Tuning a nanobody against a SIR2-family deacetylase

The target is an NAD-dependent protein deacetylase of the SIR2 family, enzymes that use NAD to remove acetyl groups from lysine. The sequence may be one domain of the protein.

Target sequence: MTDQERILGEIEACEKLLIGMGEEWKSESVPDMKSLYEKLDRLIKDKDYFIVTTVTDGEIFKSTLEKSRIVAPCGNVTWRQCSKSCTKDIWEPDEILNDICPHCNAPLTGNTIEAENYIEEGYLPQWKAYTTWLAGTLNKRLLVLELGVGFKTPTVIRWPFEKTVSINKKAYMYRIHESLSQLPETVKGKAAGVSENSLEFFRNL

The binder is a nanobody, whose three variable loops (CDR1, CDR2 and CDR3) can reach the target. Residues are numbered sequentially along each chain as shown.

Starting binder sequence: QVQLVESGGGLVQAGGSLRLSCAASGFTATINEWAWYRQAPGKEREWVAAIWVIADDTKYADSVKGRFTISRDNAKNTVYLQMNSLKPEDTAVYYCYVLSIREYWGQGTQVTVSA

Structure prediction before any mutation:
């Protein structure tokens, strides 16, 4: 049985599905990224899922995946914020033509954790939805998938997902990453690593 | 601005008790985890106890199980560490830790347990 066959069977069987998307899912130099998101949607649209992504390019939000089931705590480069945080306003690209804050004339910057004064209020409604949903997975058959999640921002996916799996007796995790699929002792017997690039993995589903 | 302020450290005789507190302020994101770490002189910082907020799940290092209790007060945005039956090897600087989208550390509070 291939890892693909095993994971497809686990998706079908789970009650709750938690997905973490990381660095391997950047759109840069990935011409078929849109089709990969569409393939993911076809696989999971009938499941009770939530997606946490650290990818900041905003491409997931252009897909058919349900936006209400996605949280991006690291932000989104297509969202603009004041570089001085003079306001909590966040603008989409078509709302601001010259990339200058209309309140204080400071340059705008991407609304991401790389901003000096990152405005977190942009993602907070979805973070609340996520944590509420996650609390509802306790004592449920929870499948956890890490898709290309490295150590760039381990506080967002890596560490919380390991904790989630360790405390939920019915949880199981697959960590899919070309070179960083290793698992800590805290999830022993409740997780498996797949040493493969997660985009390539999904192309072959 | 995020701040973590520990209190409750001090000098105590072996077998005694102390209660540490850590108040958090300035957080806009939901806190995922509260924890206590400690660092004895010349040693690496080690984990002591944690609460995972979503499940209210508490865990303890083997060296403190049955003696220490971690708890929190959501209304005060505060975590506590009740330390009972203290031993000289519990002497360390105790650090409050919060996991949100980033890690946050307190300044530390000294606990000294005399023989």
């Amino acid at each position: 049985m291939t890892d693909q066959e095993r994971i497809l069977g686990e998706i079908e069987a789970c009650e709750k599905l938690l997905i973490g998307m990381g660095e391997e899912w950047k759109s840069e130099s990935v011409p078929d990224m849109k089709s990969l998101y569409e393939k993911l949607d076809r696989l999971i649209k009938d499941k009770d899922y939530f997606i946490v992504t650290t990818v900041t390019d905003g491409e997931i939000f252009k897909s058919t995946l349900e936006k209400s089931r996605i949280v991006a705590p690291c932000g989104n480069v297509t969202w603009r914020q004041c570089s001085k945080s003079c306001t909590k306003d966040i603008w989409e690209p078509d709302e601001i033509l010259n990339d200058i804050c209309p309140h204080c004339n400071a340059p705008l910057t991407g609304n991401t954790i790389e901003a000096e004064n990152y405005i977190e209020e942009g993602y907070l409604p979805q973070w609340k939805a996520y944590t509420t949903w996650l609390a509802g997975t306790l004592n449920k058959r929870l499948l956890v998938l890490e898709l290309g999640v490295g150590f760039k921002t381990p506080t967002v996916i890596r560490w919380p997902f390991e904790k989630t799996v360790s405390i939920n007796k019915k949880a199981y995790m697959y960590r899919i990453h070309e070179s960083l699929s290793q698992l800590p002792e805290t999830v022993k017997g409740k997780a498996a690593g797949v040493s493969e690039n997660s985009l390539e993995f999904f192309r072959n589903l | 601005q995020v701040q973590l302020v520990e209190s409750g450290g001090g000098l105590v005789q072996a077998g005694g008790s102390l209660r540490l507190s850590c108040a958090a302020s300035g957080f806009t994101a939901t806190i995922n985890e509260w924890a206590w770490y400690r660092q004895a002189p010349g040693k690496e910082r080690e984990w002591v106890a944690a609460i995972w907020v979503i499940a209210d799940d508490t865990k303890y290092a083997d060296s403190v199980k049955g003696r220490f209790t971690i708890s929190r007060d959501n209304a005060k945005n505060t975590v506590y560490l009740q330390m009972n039956s203290l031993k000289p090897e519990d002497t360390a600087v105790y650090y409050c830790y919060v996991l949100s989208i980033r890690e946050y550390w307190g300044q530390g509070t000294q606990v000294t347990v005399s023989a």

The site poses a mixed chemical problem. Much of it is helix surface bearing nonpolar and aromatic side chains, such as the target's Leu124, Trp127, Leu134, Trp159 and Ile167. Charged groups sit among them: Glu120 and Glu121 are negative, Lys163 positive. A binder has to cover the greasy parts while placing polar and charged groups where they find partners. In the starting model, the binder's Trp52 and Ile54 cover nonpolar ground, Asp57 pairs with Lys163, and Ile101 lies against Glu120 and Tyr123.

All structures and outcomes here, including every judgement about binding, are computed predictions, not laboratory measurements. Each variant below is compared with the current lead, which at the outset is the starting binder.

1. In CDR1, this variant makes two swaps: threonine 28 to serine and asparagine 32 to alanine. It falls far behind in the prediction, and the current lead stays. In the lead, Thr28 rests against the target's Leu124, while Asn32 lightly meets Trp127 and Pro160. After the swaps, neither position keeps a steady contact. Both new side chains are smaller, which probably leaves this edge of the interface thinly covered, but the pair can't be separated.

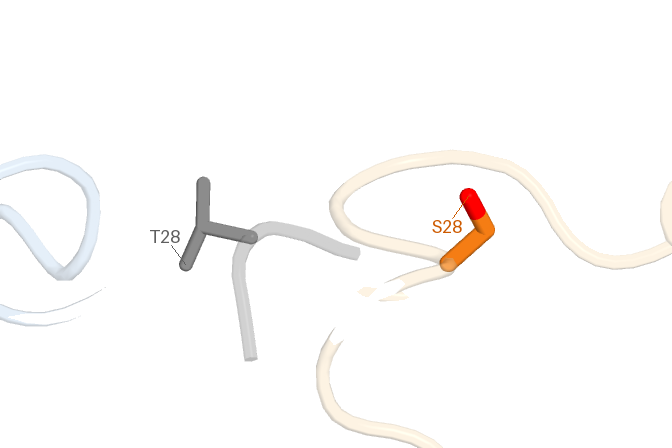
Threonine 28 to serine, with the old side chain in gray and the new one in orange, the old binder being laid onto the new pose; target residues are blue in these views, but none is close enough to be drawn here. Here and below, any dashes link polar atoms that lie close in one sampled model; some don't hold up in repeat predictions, and the text doesn't count them.

2. The swap here is tyrosine 97 to leucine, in CDR3. The prediction is essentially unchanged, and the current lead is kept. Tyr97 only grazes the target's Trp159, and Leu97 loses even that. Elsewhere, the contact with Lys163 changes hands: Asp57 gives up its salt bridge and the binder's Glu33 forms one. Ser100 gains a backbone hydrogen bond to Thr155, while Ile54 leaves Ala135. These gains and losses may roughly cancel.

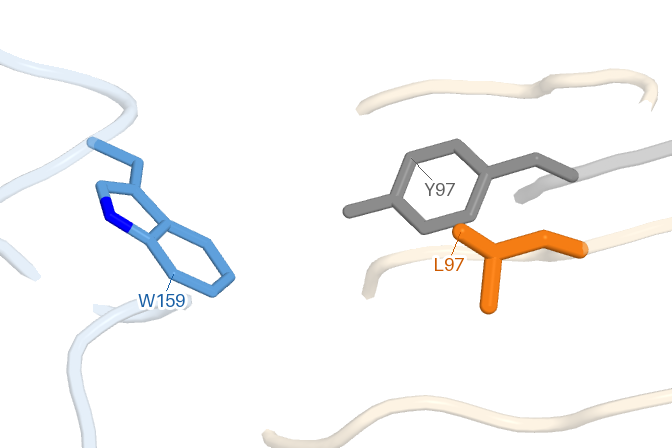
Tyrosine 97 to leucine, beside the target's Trp159.

3. Two CDR3 swaps come together: isoleucine 101 to leucine and glutamate 103 to glutamine. The modelled interface deteriorates, so the lead doesn't change. Leu101 keeps its place against Tyr123 and its backbone hydrogen bond to Thr155, but trades Glu120 for Pro73. Gln103 still lies on Trp159, now without a negative charge. These modest shifts don't clearly explain the loss, and neither swap can be blamed alone.

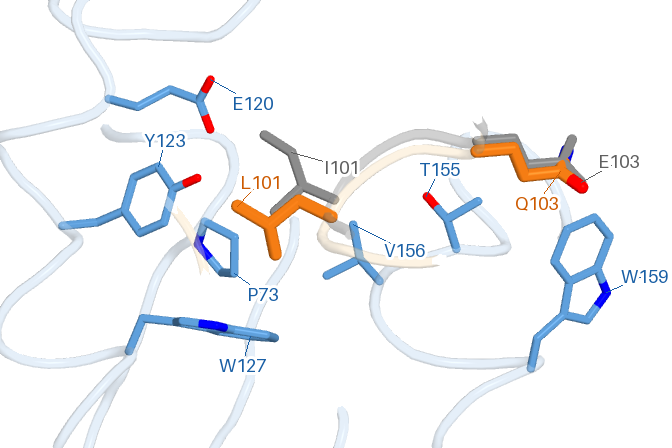
Isoleucine 101 to leucine and glutamate 103 to glutamine, with the target's Pro73, Glu120, Tyr123, Trp127, Thr155, Val156 and Trp159.

4. In CDR2, isoleucine 54 becomes glutamate. This swap is predicted to weaken binding severely, and the current lead remains. Ile54 sits against the target's Leu134 and Ala135, both nonpolar. With Glu54 the model finds no dependable placement for the binder, so there are no new contacts to read. The likely reason is charge: a negative side chain gains little from greasy neighbors and gives up its contact with water.

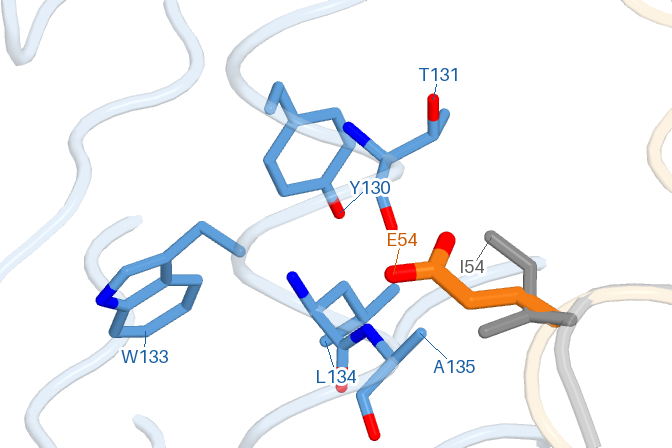
Isoleucine 54 to glutamate, the variant laid onto the earlier pose, with the target's Tyr130, Thr131, Trp133, Leu134 and Ala135.

5. This variant joins glutamate 33 to glycine, in CDR1, with tyrosine 97 to phenylalanine, in CDR3. It is predicted to diminish binding drastically, and the lead is retained. Glu33 has no steady contact in the lead, and Tyr97 just grazes Trp159. Phenylalanine keeps the aromatic ring and loses only the hydroxyl, while glycine removes a whole charged side chain. The predicted placement becomes unreliable, and the lead's contacts don't say which swap is responsible.

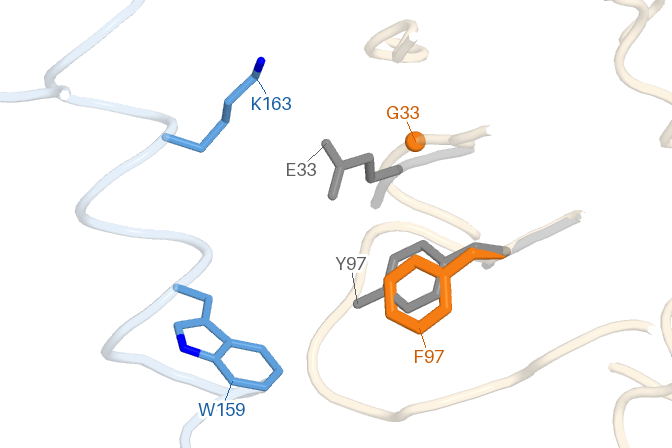
Tyrosine 97 to phenylalanine and glutamate 33 to glycine, the variant laid onto the earlier pose, with the target's Trp159 and Lys163.

6. Asparagine 32 to aspartate is the only swap, in CDR1. The variant comes out far behind in the prediction, and the lead stands. Aspartate is almost the same size as asparagine but carries a negative charge. Asn32 lies lightly beside Trp127 and Pro160, and once it is replaced the binder has no trustworthy pose. Since size hardly changes, the added charge next to nonpolar side chains is the probable problem.

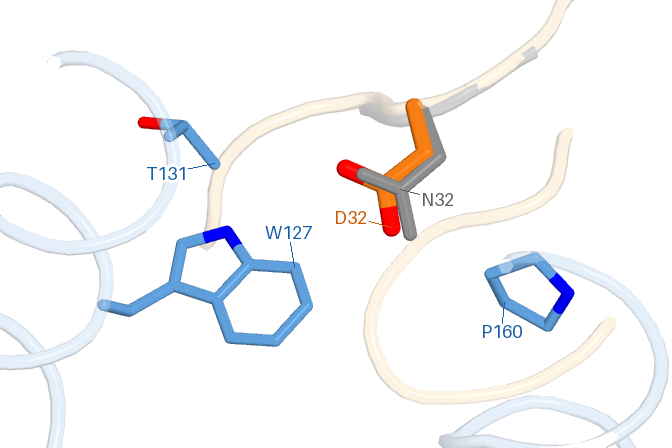
Asparagine 32 to aspartate, the variant laid onto the earlier pose, with the target's Trp127, Thr131 and Pro160.

7. Aspartate 57 to glycine strips a side chain from CDR2. The modelled interface deteriorates, though not catastrophically, and the lead is unchanged. Asp57 forms a salt bridge with the target's Lys163 and also touches Ile167; Gly57 does neither. Glu33 steps in with its own salt bridge to Lys163, but that apparently doesn't make up for the lost side chain.

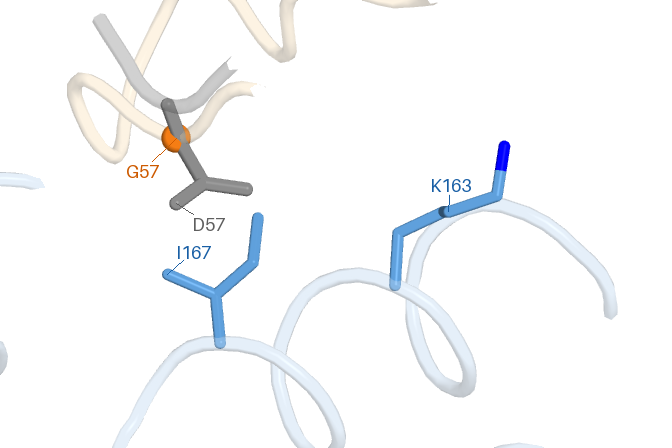
Aspartate 57 to glycine, near the target's Lys163 and Ile167.

8. In CDR1, threonine 30 becomes isoleucine. This swap is predicted to strengthen binding, and the variant becomes the current lead. Position 30 rests on the target's Trp127 both before and after. Isoleucine is larger and fully nonpolar, so it probably suits that aromatic surface better than threonine with its hydroxyl. The gain comes even though Trp52 leaves Ile167.

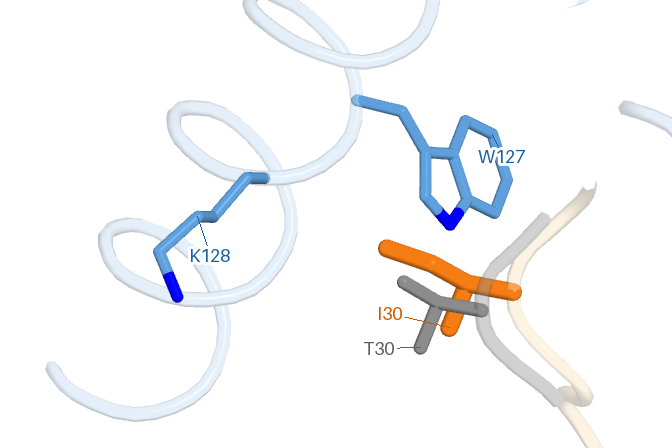
Threonine 30 to isoleucine, with the target's Trp127 and Lys128.

9. Serine 100 to glutamine puts a longer polar side chain in CDR3. The prediction drops steeply, and the lead with Ile30 is kept. Ser100 lightly meets the target's Thr155; Gln100 does the same and also brushes Glu120. Meanwhile the neighboring Leu99 loses its hold on Trp159. The extra bulk may disturb the loop around it, costing more than the faint new contact returns.

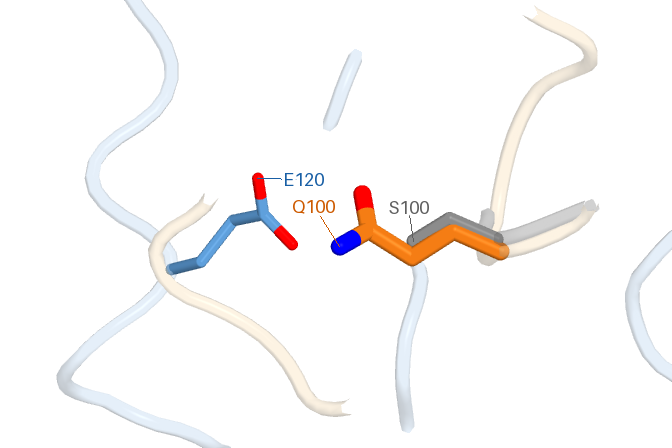
Serine 100 to glutamine, beside the target's Glu120.

10. Tyrosine 97 is swapped again, this time to isoleucine. The variant comes out behind in the prediction, leaving the lead in place. Trp52 picks up Leu134, Thr164 and Ile167, yet the other side of the interface thins: position 97 no longer meets Trp159, Leu99 leaves both Thr155 and Trp159, and Glu103 leaves Trp159. That loss of cover around Trp159 is the likely cost. The leucine tried earlier, in a different lead, left Glu103 in place.

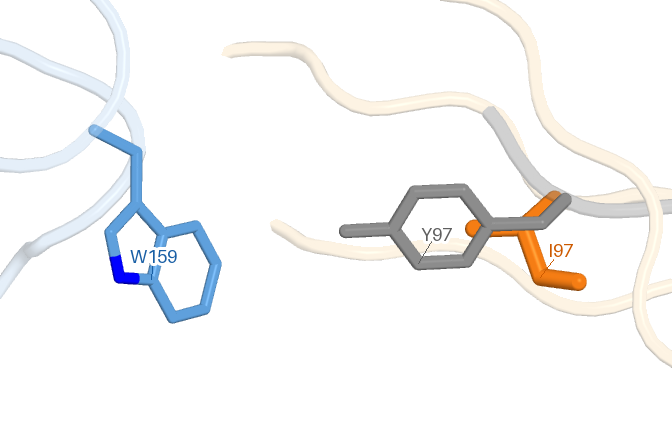
Tyrosine 97 to isoleucine, beside the target's Trp159.

11. Two adjacent CDR3 swaps are made: leucine 99 to isoleucine and serine 100 to glycine. Together they are predicted to boost binding, and both join the current lead. Ile99 stays against Thr155 and Trp159, and Gly100 still lightly meets Thr155. Trp52 moves from Pro160 to Thr164 and Ile167, while Ile101 adds Cys74. The direct contacts barely change, so the benefit may come from these shifts nearby; the two swaps can't be ranked.

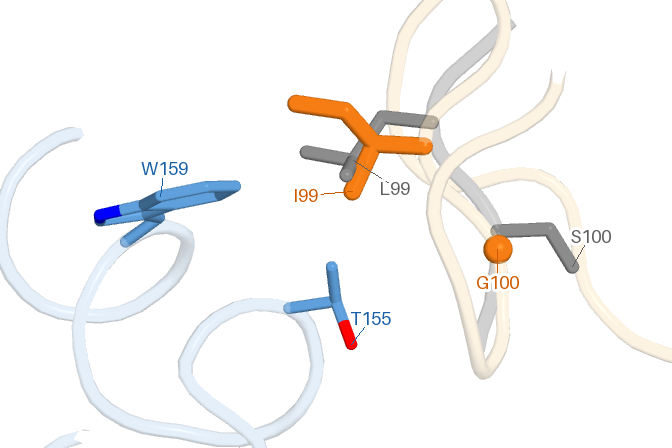
Leucine 99 to isoleucine and serine 100 to glycine, with the target's Thr155 and Trp159.

12. Another CDR3 pair follows: tyrosine 97 to aspartate and isoleucine 101 to valine. The modelled interface deteriorates badly, and the lead isn't replaced. Asp97 loses the touch on Trp159. Val101 keeps Pro73 and Ile113 and reaches Tyr123, but gives up Cys74, Glu120, Val156 and the backbone hydrogen bond to Thr155. A new hydrogen bond from Tyr104 to Glu120 doesn't rescue it. Valine's smaller side chain and aspartate's charge may both contribute.

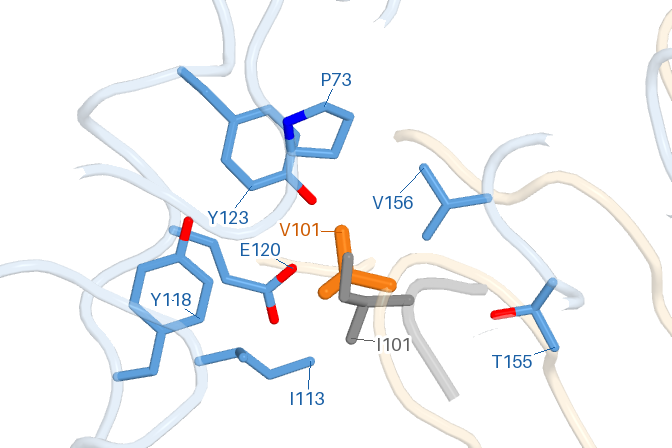
Isoleucine 101 to valine, with the target's Pro73, Ile113, Tyr118, Glu120, Tyr123, Thr155 and Val156.

13. Here alanine 29 to serine, in CDR1, accompanies isoleucine 101 to leucine, in CDR3. The pair comes out ahead in the prediction, and the variant is the new current lead. Ala29 merely lies against Glu120, whereas Ser29 hydrogen-bonds to it, a sensible match of polar groups. Leu101 keeps Pro73, Ile113, Glu120 and its backbone hydrogen bond to Thr155, exchanging Cys74 and Val156 for Tyr118. The same leucine was in a losing pair earlier, so its own share is uncertain.

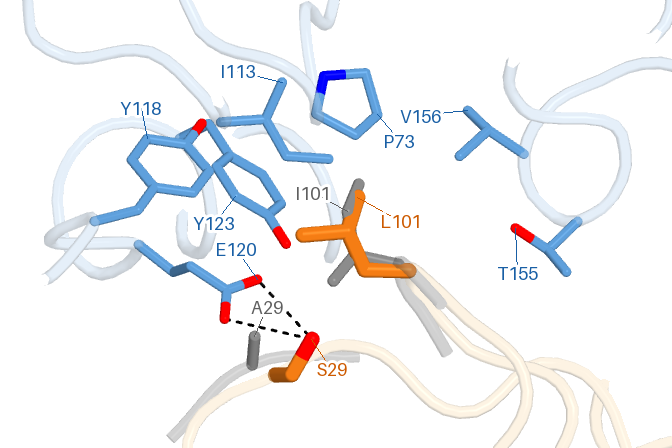
Isoleucine 101 to leucine and alanine 29 to serine, with the target's Pro73, Ile113, Tyr118, Glu120, Tyr123, Thr155 and Val156.

14. Glutamate 33 to proline, in CDR1, is paired with glycine 100 to serine, which restores the original CDR3 residue. Predicted binding falls heavily, and the lead holds. In that lead, Glu33 lies near Lys163 and the backbone of Gly100 hydrogen-bonds to Thr155. The variant has no reliable placement. Proline removes a negative charge near a positive lysine, which may hurt, but the effect of serine can't be separated from it.

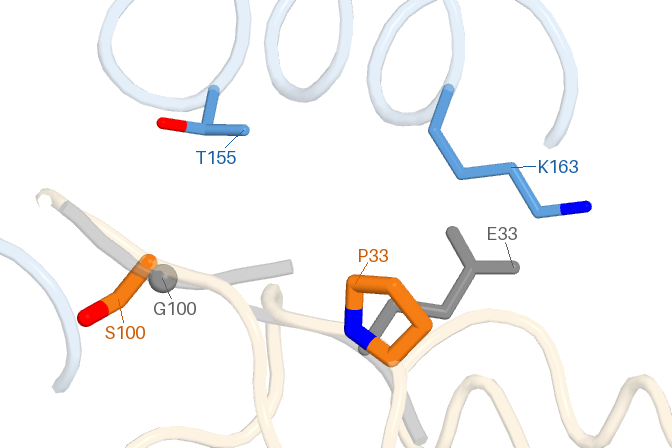
Glycine 100 to serine and glutamate 33 to proline, with the target's Thr155 and Lys163.

15. This variant combines threonine 28 to serine with tyrosine 97 to isoleucine. It is predicted to weaken binding, and the lead carries on unchanged. Ser28 gains a hydrogen bond to Glu121, and Glu33 forms a salt bridge with Lys163. Against that, Ile97, Ile99 and Glu103 all lose Trp159, and Asn32 leaves Pro160. The thinning around Trp159 resembles that seen with isoleucine 97 alone, and probably outweighs the new polar contacts.

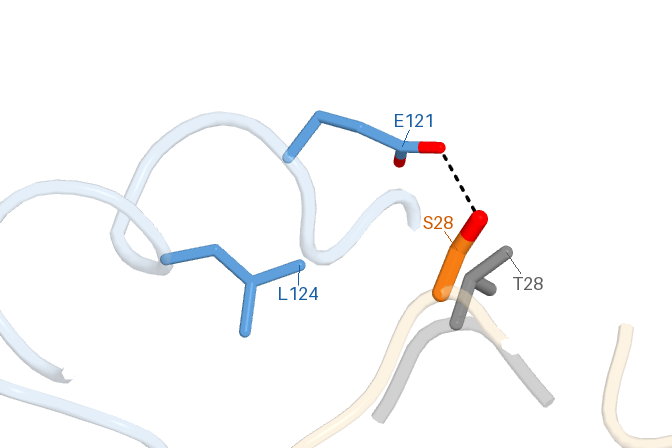
Threonine 28 to serine, with the target's Glu121 and Leu124.

16. Isoleucine 30 to proline revisits CDR1. The modelled interface deteriorates, and isoleucine stays in the lead. Pro30 still rests on Trp127 but no longer on Tyr123. Two hydrogen bonds to Thr155 also vanish, one from the side chain of Asn32 and one from the backbone of Gly100. Glu33 gains a salt bridge with Lys163, and Thr28 reaches Glu121. Proline's smaller nonpolar surface may cover the two aromatic residues less well.

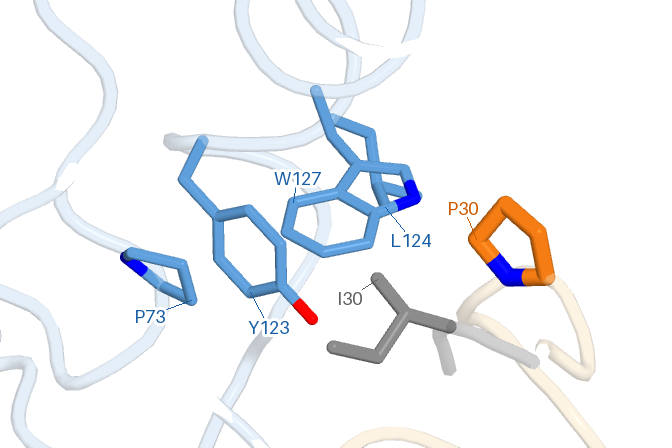
Isoleucine 30 to proline, with the target's Pro73, Tyr123, Leu124 and Trp127.

17. Asparagine 32 to leucine, in CDR1, comes with leucine 101 to histidine, in CDR3. The variant lands far behind in the prediction, so the lead persists. Leu32 still covers Trp127 and Pro160 but can't make the side-chain hydrogen bond to the backbone of Thr155. His101 keeps its own backbone hydrogen bond there, yet loses Pro73, Ile113, Tyr118 and Glu120. Each swap appears to put the wrong polarity in its place, though their shares remain unknown.

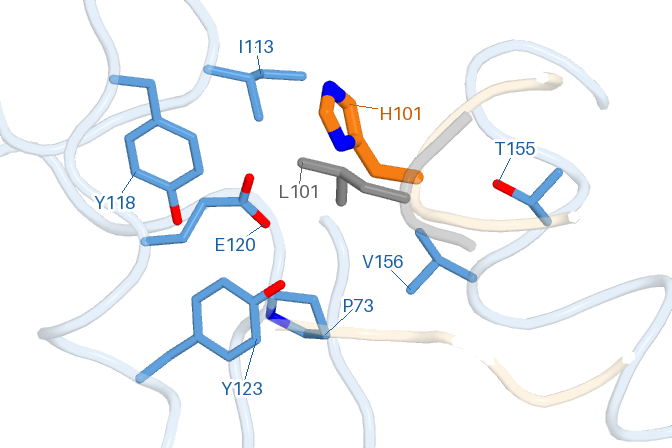
Leucine 101 to histidine, with the target's Pro73, Ile113, Tyr118, Glu120, Tyr123, Thr155 and Val156.

18. Aspartate 57 to phenylalanine, in CDR2, is joined by leucine 101 to glycine, in CDR3. Binding is predicted to be much weaker, and the lead is not displaced. Asp57 touches Ile167 in the lead, and Leu101 covers Pro73, Ile113, Tyr118 and Glu120. The binder now lacks a dependable pose. Glycine has no side chain to provide that cover, a plausible cause, but phenylalanine's part can't be ruled out.

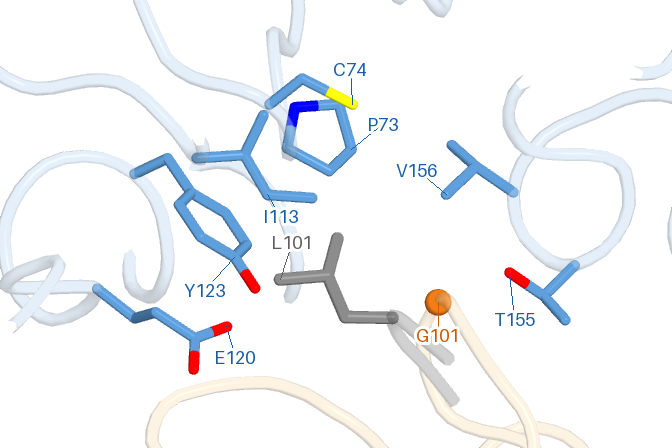
Leucine 101 to glycine, the variant laid onto the earlier pose, with the target's Pro73, Cys74, Ile113, Glu120, Tyr123, Thr155 and Val156.

The best design overall is the lead that came from adding serine 29 and leucine 101. It also carries isoleucine 30, isoleucine 99 and glycine 100, and it is predicted to bind far better than the starting binder.

Final binder sequence: QVQLVESGGGLVQAGGSLRLSCAASGFTSIINEWAWYRQAPGKEREWVAAIWVIADDTKYADSVKGRFTISRDNAKNTVYLQMNSLKPEDTAVYYCYVIGLREYWGQGTQVTVSA

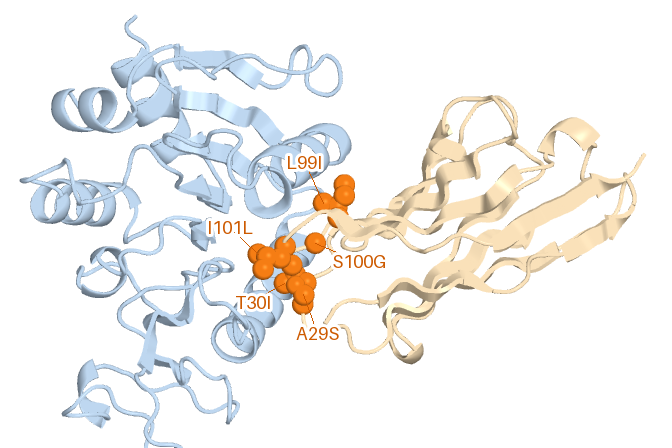
The whole final complex, with the target in pale blue, the binder in pale orange, and the side chains that differ from the start as orange spheres.

What this target wants from a binder

The predictions favor a broad nonpolar footing with polar groups at a few chosen points. In CDR1, position 30 wants a greasy side chain against Trp127 and Tyr123: isoleucine gained on its own, and proline lost. Position 32 favors asparagine, which touches Trp127 and Pro160 while hydrogen-bonding to the backbone of Thr155. Aspartate failed there alone; alanine and leucine failed only in pairs. Serine 29 offers a hydrogen bond to Glu120, but its benefit was seen only alongside leucine 101.

In CDR2, Trp52 covers Lys163, Thr164 and Ile167 and was never varied. Position 54 should stay nonpolar, facing Thr131, Leu134 and Ala135. Aspartate 57 is worth keeping, since glycine lost ground there. Lys59 lies close to the target's Lys163, a like-charge pairing that remains untested.

In CDR3, position 101 favors isoleucine or leucine, which fill the area around Pro73, Ile113 and Glu120. Valine, histidine and glycine all did badly, though always with a partner swap. Position 100 seems to want a small residue: glutamine failed alone, while glycine succeeded together with isoleucine 99. Tyrosine 97 is the safest choice at its position, with leucine about neutral in the starting design and isoleucine worse. Ile99 and Glu103 help cover Trp159.

Above all, avoid negative charge at positions 54 and 32, bulk at position 100, and changes that uncover Trp159. Be wary of trading away Glu33 too, though it was changed only in pairs. A new salt bridge with Lys163 is no guarantee of a gain: several variants formed one and still fell behind.